# Side chains at the interface of a minibinder and a barstar domain protein

The target is a Barstar (barnase inhibitor) domain-containing protein.

Target sequence: MNTFNFSLNLAEPAASGVYRVANSDLDSIAALGRDAGLRLCRIDLQGCSSKPMLLMRLAAQLDFPIGFGRNWDALMDGLRDLSWLPAKGGYALLLEDAAELQSVAKKDFDVLLELLDDVAKEWAQDGIAFVAFVGLLTGDEVEPDERTSQADDLDEDDDEEEAASR

Starting minibinder sequence: RRLTRRRRRRLRRRLERFKRKLQRFLPILDRIIVHKDPNNRGANVYKRKLRAQLREVNRELAALD

Modelled complex:
């Protein structure tokens, strides 16, 4: 027959990368990351609209050691280290409410994504998963068509073959 | 096929738990944009893999009856 080694493996080093997601999905992503054994690092960016504020929030919410430099190079060095946040299965950074940063400080937002992508590639080369999920606004001005995230995985049963064929 | 009743119940519960995880994650993958991945190829490959796993889990659940 077949093996039952099914796994939803966000902790795979090849999954390392930067993912732009609907901000409303971050709670579900956190649950899946925890089930996969990732260390969850939540960064609240609500109201964050500048590089200095971004760097201070990252340092504070990632518990950077005293003496953290306030520049991109220091941030990259810290994210490549993370020895004060040990993780067996890898890291999941959840950047919540990042839409204001994207809209008001787009240049710095783009630099952050490039930096996170570079960091994720280096962790992957070391065999460790590093996944960054960036919570943004969805384009949800459309009519209510019920294809929003509230419609997923409702009353799913295993007693119907039709439900299984999706 | 020749599993005991206890082993069948345990296997069914594991398959159902995994199925629920797949069903939660697949819609999220539909909304993800992977940075620097034109056309979201990596996510689409992963999504196809997870859909194949969902079909396999459903076949295994059906076979336990």
């Amino acid at each position: 027959m077949n093996t039952f080694n099914f796994s939803l493996n966000l902790a795979e080093p090849a999954a390392s990368g930067v993912y732009r997601v609907a901000n409303s999905d971050l709670d579900s992503i956190a649950a899946l990351g925890r089930d996969a054994g990732l260390r969850l690092c939540r960064i609240d960016l609500q109201g964050c609209s500048s590089k200095p504020m971004l760097l201070m929030r990252l340092a504070a919410q990632l518990d950077f050691p005293i003496g953290f430099g306030r520049n991109w190079d220091a941030l990259m060095d810290g994210l490549r280290d993370l020895s004060w946040l040990p993780a067996k299965g890898g890291y999941a950074l959840l950047l919540e409410d990042a839409a204001e940063l994207q809209s008001v400080a787009k240049k710095d937002f783009d630099v952050l994504l490039e930096l996170l992508d570079d960091v994720a590639k280096e962790w992957a080369q070391d065999g460790i998963a590093f996944v960054a999920f960036v919570g943004l606004l969805t384009g949800d001005e459309v009519e209510p068509d019920e294809r929003t995230s509230q419609a997923d995985d409702l009353d799913e049963d295993d007693d119907e073959e039709e439900a299984a064929s999706r | 096929r020749r599993l005991t009743r206890r082993r069948r119940r345990r296997l069914r519960r594991r398959l159902e738990r995994f199925k629920r995880k797949l069903q939660r994650f697949l819609p999220i993958l539909d909304r993800i944009i992977v940075h620097k991945d034109p056309n979201n190829r990596g996510a689409n490959v992963y999504k196809r893999k997870l859909r194949a796993q969902l079909r396999e889990v459903n076949r295994e659940l059906a076979a336990l009856d």

Nothing here is measured in an experiment: all structures and effects on binding are computational predictions.

## The binder's helices and their connecting loop

Binding by the E16D/L50P mutant is predicted to trail that of the starting design. Binder position 16, in helix 1, has no lasting contact with the target as either acid. In helix 2, the binder's L50 rests on target L8, whereas the proline meets target F6 in a shifted pose. Proline lacks the backbone NH that a helix needs for hydrogen bonding, so a distorted helix 2 is a plausible cause. Neither substitution is kept.

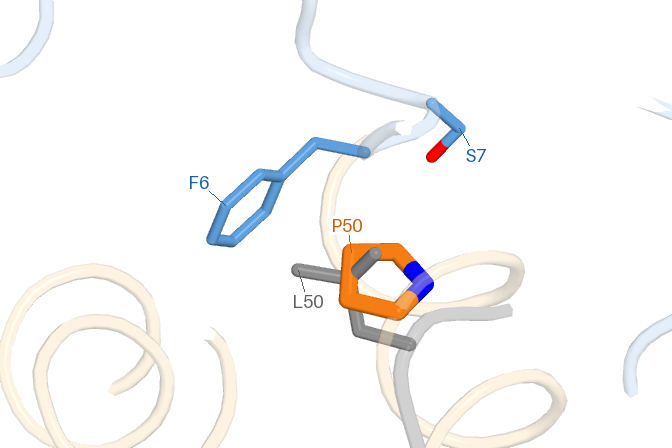
L50P near target F6 and S7, with the old binder laid onto the new pose; the old side chain is gray, the new one orange and the target's residues blue. Here and below, any dashes link polar atoms that lie close in one sampled model; a bond that most other predictions lack is treated as absent in the text.

In the predictions, K19N/I28H appears to compromise binding severely. Both positions lie in binder helix 1, where K19 has no regular partner and I28 lies against target D25 and I29. The mutant cannot be placed reliably on the target, so its contacts are unknown. A polar ring may fit poorly where a branched hydrocarbon sat, although K19N could contribute.

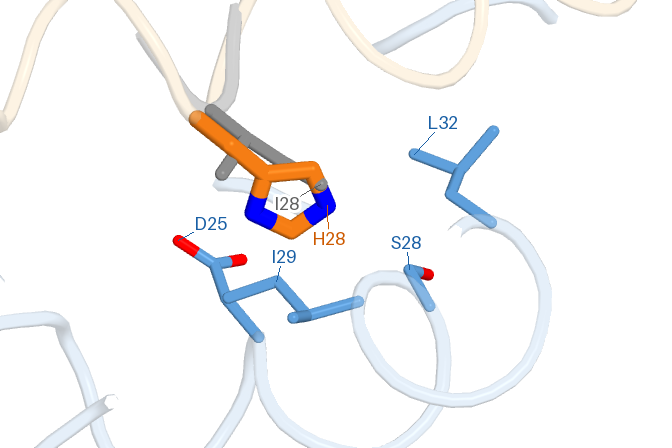
I28H laid onto the earlier design's pose, beside target D25, S28, I29 and L32.

For mutant Q23H/H35R, predicted affinity is sharply down. The binder's Q23, in helix 1, makes no stable contact, but its loop residue H35 forms a backbone hydrogen bond with target V18, nestles against target V18, L113 and D117, and hydrogen bonds to target E114. No dependable pose emerges for the mutant. Arginine might seem suited to the nearby acids, but its length may be incompatible with a site that holds a compact ring. The starting design remains the best so far.

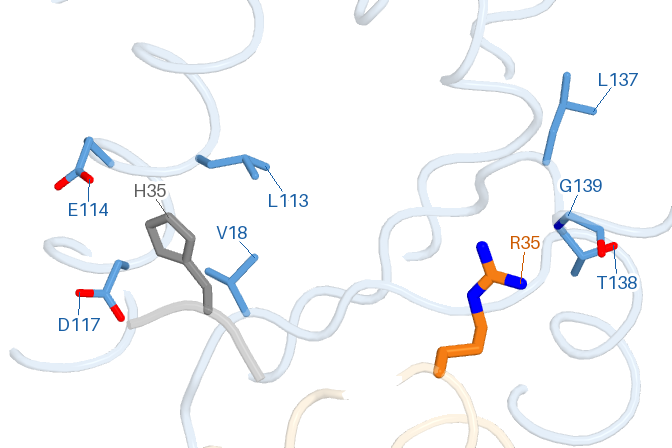
H35R laid onto the earlier design's pose, among target residues including V18, L113, E114 and D117.

## Helix 1 and the entrance to the loop

Binding by the R24I/I32A mutant is predicted to surpass that of the starting design. In binder helix 1, R24 only grazes target S28 and A31, and isoleucine similarly brushes target S28 and L32. In the loop, I32 presses on target Y19 and V21, while alanine makes only light contact with that strand.

The pose shifts, and new contacts appear elsewhere: binder K21 with target L32, binder L22 with target L8, and binder L29 with target Y19. Less bulk in the loop may let helix 1 settle against the target, and a nonpolar residue at 24 may suit the neighboring target leucine. Both substitutions are carried forward.

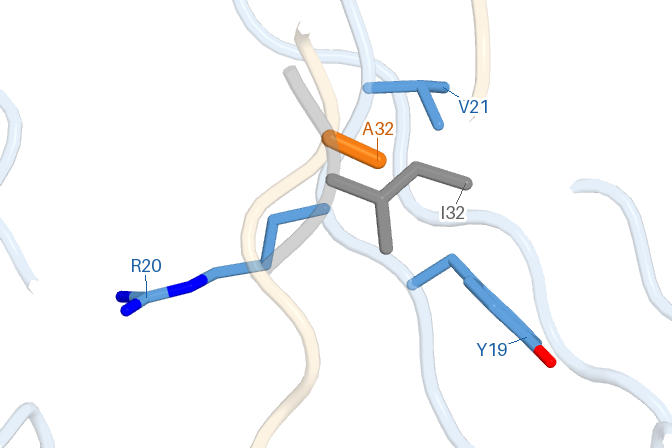
I32A beside target Y19, R20 and V21, with the old binder laid onto the new pose.

As modelled, K21F/I33W appears to weaken binding relative to the best design so far. The binder's K21 lies along target L32 and forms a salt bridge with target D35. Phenylalanine gives up that bridge and contacts target N9, L10 and L32. In the loop, tryptophan keeps the backbone hydrogen bond and packing that I33 has with target R20. As the pose moves, binder L22 and F25 lose target L8, and binder Y46 loses target N9. The added aromatic bulk seems to displace useful packing, and the pair is dropped.

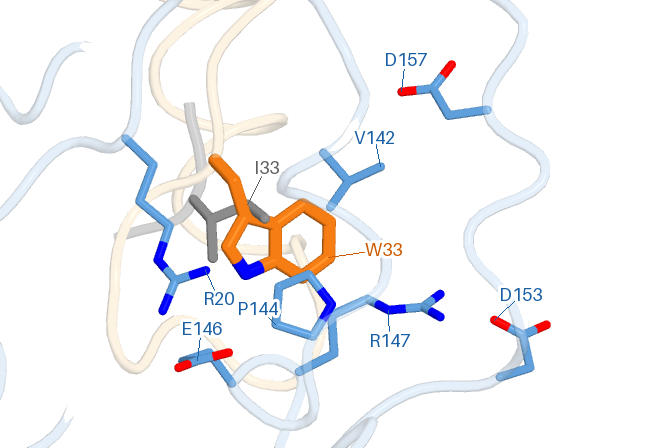
I33W with target R20, V142, P144, E146, R147, D153 and D157.

With I28M/R31Y, computed affinity falls steeply, and no reliable pose is found. In the best design so far, this end of helix 1 grips the target in two ways: binder I28 sits against target D25 and I29, and binder R31 forms a salt bridge with the same D25. Tyrosine cannot supply that charge, and methionine replaces a branched side chain with a flexible one. Either change could account for the loss.

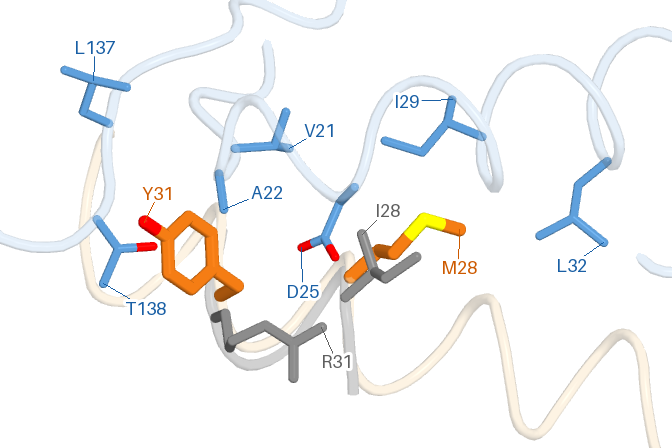
I28M/R31Y laid onto the earlier design's pose, near target residues including V21, D25, I29 and L32.

The F18Y/I28R mutant is expected to bind far more weakly than the best design so far. The binder's F18, in helix 1, covers target F6, S7 and L8, and tyrosine adds a hydroxyl to this largely nonpolar patch. Arginine at 28 brings a charge close to target I29. The mutant's placement is too uncertain to give contacts. Histidine, methionine and arginine at 28 all accompany large predicted losses, which suggests a need for isoleucine's shape, though each comes with another substitution.

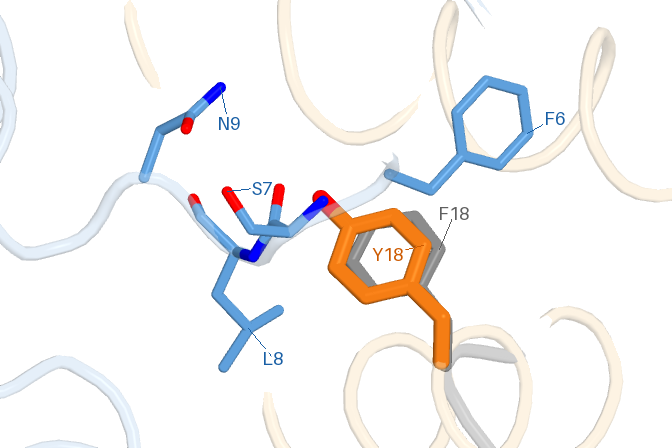
F18Y laid onto the earlier design's pose, beside target F6, S7, L8 and N9.

## Around the target's strand and acidic side chains

According to the calculations, I33E/H35M appears to impair binding. Glutamate at binder position 33 retains the backbone hydrogen bond and packing with target R20, but gains no salt bridge to it. Methionine at 35 loses the histidine's hold on target V18, L113 and D117. In the altered pose, binder Y46 gains target A14, while binder L22 leaves target L8 and binder K36 loses its salt bridge with target E114. The missing histidine is the likelier cause, and the pair is not kept.

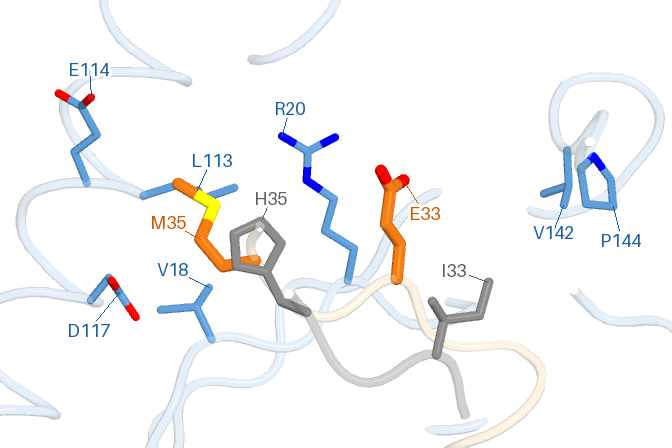
I33E/H35M with target residues including V18, R20, L113, E114 and D117.

For mutant K21I/E60P, predicted affinity is down. Isoleucine at binder position 21 touches target L8 and L32 but cannot pair with target D35 as lysine does. In helix 2, E60 has no persistent contact in the best design so far, whereas proline meets target F4 and F6. The pose shifts, adding a salt bridge from binder R17 to target D35 and a hydrogen bond from binder H35 to target E114. These contacts do not readily explain the decline; strain from a proline in the helix might.

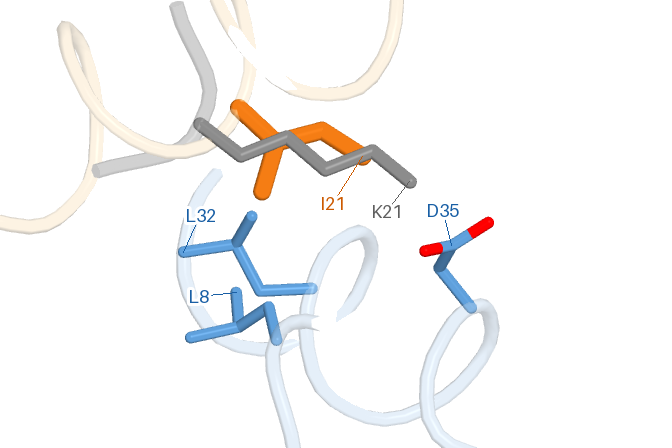
K21I beside target L8, L32 and D35.

Predicted binding by the A32L/K36S mutant resembles that of the best design so far. In the binder's loop, leucine makes fuller contact with target Y19 than alanine does. Serine only skims target D117, giving up both the lysine's salt bridge with target E114 and its unfavorable closeness to target K121. As the pose adjusts, binder H35 gains a hydrogen bond to target E114 but leaves target D117, and binder L22 and L29 lose target L8 and Y19, respectively. Gains and losses may cancel, and neither substitution is adopted.

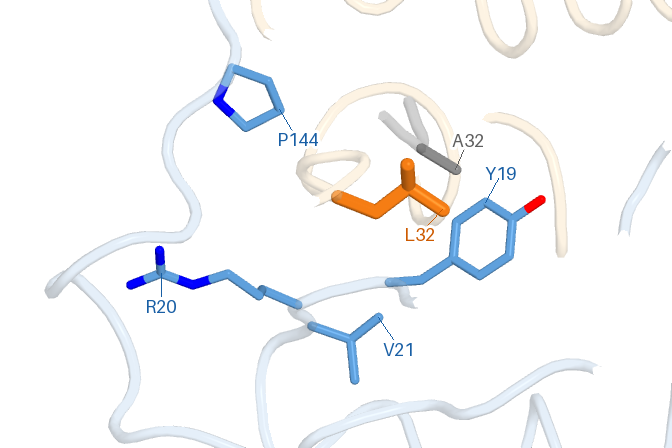
A32L beside target Y19, R20, V21 and P144.

In the predictions, K21N/E56D appears to boost binding. Asparagine at binder position 21 stays against target L32 but loses the salt bridge to target D35. Position 56, in helix 2, has no lasting contact before or after. The pose shifts and binder H35 gains a hydrogen bond to target E114, but less successful mutants gain that bond too, so the contacts leave the improvement largely unexplained. This mutant becomes the best design so far.

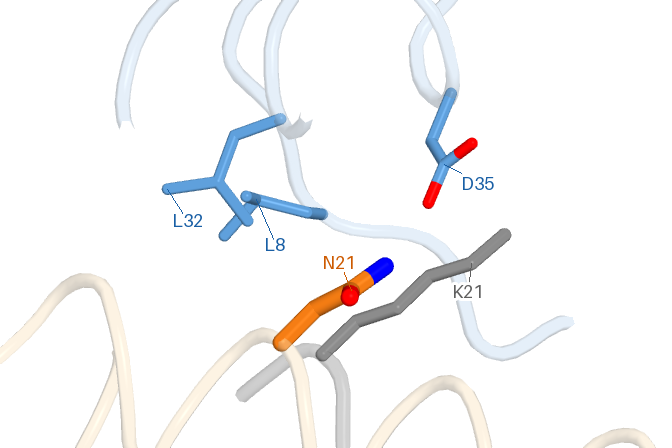
K21N beside target L8, L32 and D35.

With N21K/F25M, computed affinity is up. The returning lysine adds contact with target L8 to that with target L32 and restores the salt bridge with target D35. One turn along binder helix 1, F25 touches target L8, L10 and L32, and methionine keeps the latter two.

In the new pose, binder L29 loses target Y19 and binder I33 loses its packing against target R20. However, helix 2 engages: binder G42 and A43 hydrogen bond through their backbones to target Y19, and binder V45 meets target A14. Binder K36 also moves clear of target K121. A slimmer, more flexible residue at 25 may permit this rearrangement, though its effect cannot be separated from the lysine's. Both are carried forward.

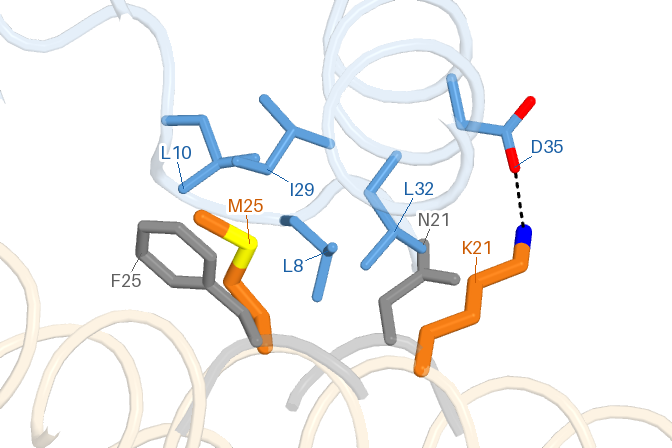
N21K/F25M with target L8, L10, I29, L32 and D35.

## The binder's loop and the target's N-terminal segment

Binding by the R14V/A32F mutant is predicted to fall far behind that of the best design so far, and its pose is uncertain. Beforehand, R14 in binder helix 1 lies against target F6, and binder A32 lightly touches target Y19, R20 and V21. Valine may be too short to reach its partner. At 32, where leucine seems tolerated, a rigid aromatic ring may crowd the target strand.

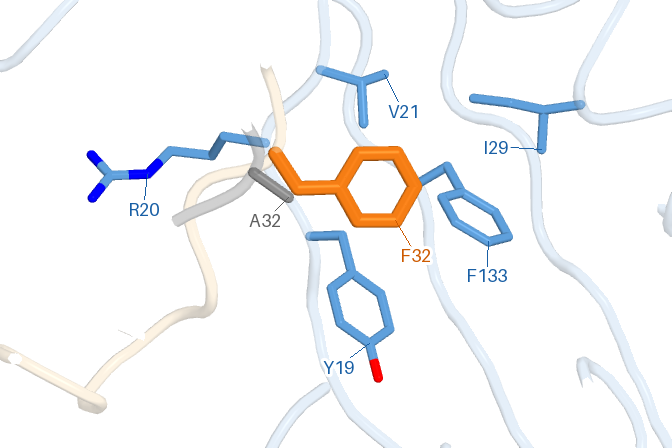
A32F with target Y19, R20, V21, I29 and F133.

As modelled, L22T/K36L appears to reduce binding. In binder helix 1, L22 rests on target L8, which the smaller, more polar threonine scarcely reaches. In the loop, leucine at 36 trades the salt bridge with target E114 for contact with target D117. Binder H35 also loses its hydrogen bond to target E114, and binder L50 and Q53 lose packing with target N9 and L8, respectively. Poorer nonpolar contact and the missing charge pair could both contribute.

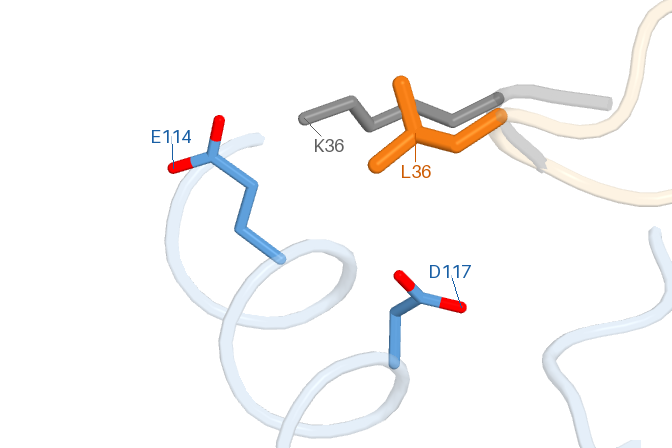
K36L beside target E114 and D117.

For mutant A32T/L50F, predicted affinity is lower than for the best design so far. Threonine in the binder's loop presses more closely on target Y19 and V21 than alanine does, and phenylalanine in helix 2 keeps the leucine's partners, target L8, N9 and L10. Elsewhere, binder M25 moves from target L10 to target I29, binder K21 loses target L8, and binder A43 loses its hydrogen bond to target Y19. Extra bulk at either site may disturb the surrounding fit.

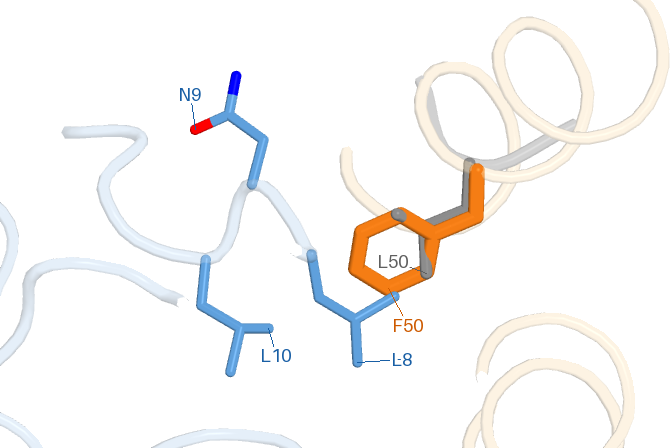
L50F against target L8, N9 and L10.

## The edges of the helical faces

The I24R/R31M mutant is expected to bind less well than the best design so far. Arginine at binder position 24 exchanges nonpolar contact with target L32 for a hydrogen bond to target S28. Methionine at 31 forfeits the salt bridge with target D25 and merely grazes target R20, while binder K21 slips off target L8. The new hydrogen bond apparently does not repay these losses along helix 1.

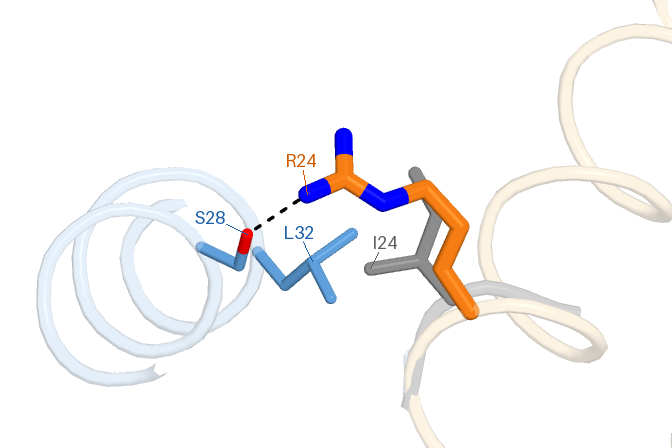
I24R beside target S28 and L32.

In the calculations, K49V/E60M appears to be neutral. Both positions are in binder helix 2. Valine stays against target N9 and E12 without the lysine's salt bridge to the latter, and methionine touches target F4 as glutamate does. Binder M25 exchanges target L10 for target L8, binder Q53 gains a hydrogen bond to target N9, and binder L50 and V57 lose target N9 and F4, respectively. The two charges seem dispensable when removed together, but the pair is not kept.

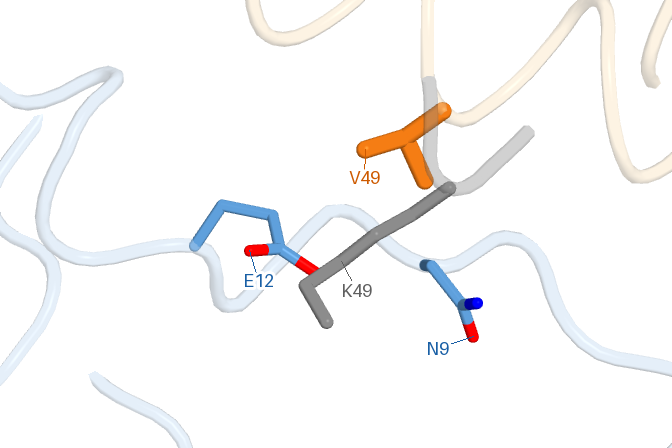
K49V beside target N9 and E12.

## The interface as a whole

The best design overall is the one obtained with N21K/F25M. It differs from the start by R24I/F25M/I32A/E56D, is predicted to bind far better, and has a confidently modelled interface.

Final sequence: RRLTRRRRRRLRRRLERFKRKLQIMLPILDRAIVHKDPNNRGANVYKRKLRAQLRDVNRELAALD

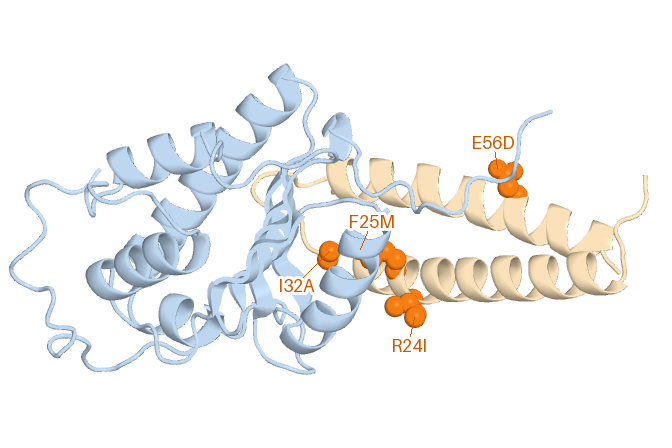
The whole final complex, with the target pale blue, the binder pale orange and the side chains that differ from the start shown as orange spheres.

The predictions favor a binder with a nonpolar face on helix 1. Its L15, F18 and L22 cover the patch formed by target F4, F6 and L8, while its I24, M25 and I28 cover target L10, I29 and L32. From helix 2, binder V45, Y46, L50 and Q53 hold the target's stretch from S7 to A15. Positive side chains border these surfaces, with binder K21, R31 and K36 pairing with target D25 in the case of R31, and with target D35 and E114 in the case of the two lysines. The lysine bridges appear negotiable, since each is absent from a mutant predicted to bind at least as well as its parent.

In the binder's loop, the predictions favor backbone hydrogen bonds from positions 33 and 35 to target R20 and V18, a histidine at 35, and alanine at 32, with leucine apparently tolerated there. They disfavor mutants that replace I28, R31 or H35, put proline in helix 2, or add aromatic bulk at binder positions 21, 32, 33 or 50. Because every mutant carries two substitutions, each of these preferences for a single position remains an inference.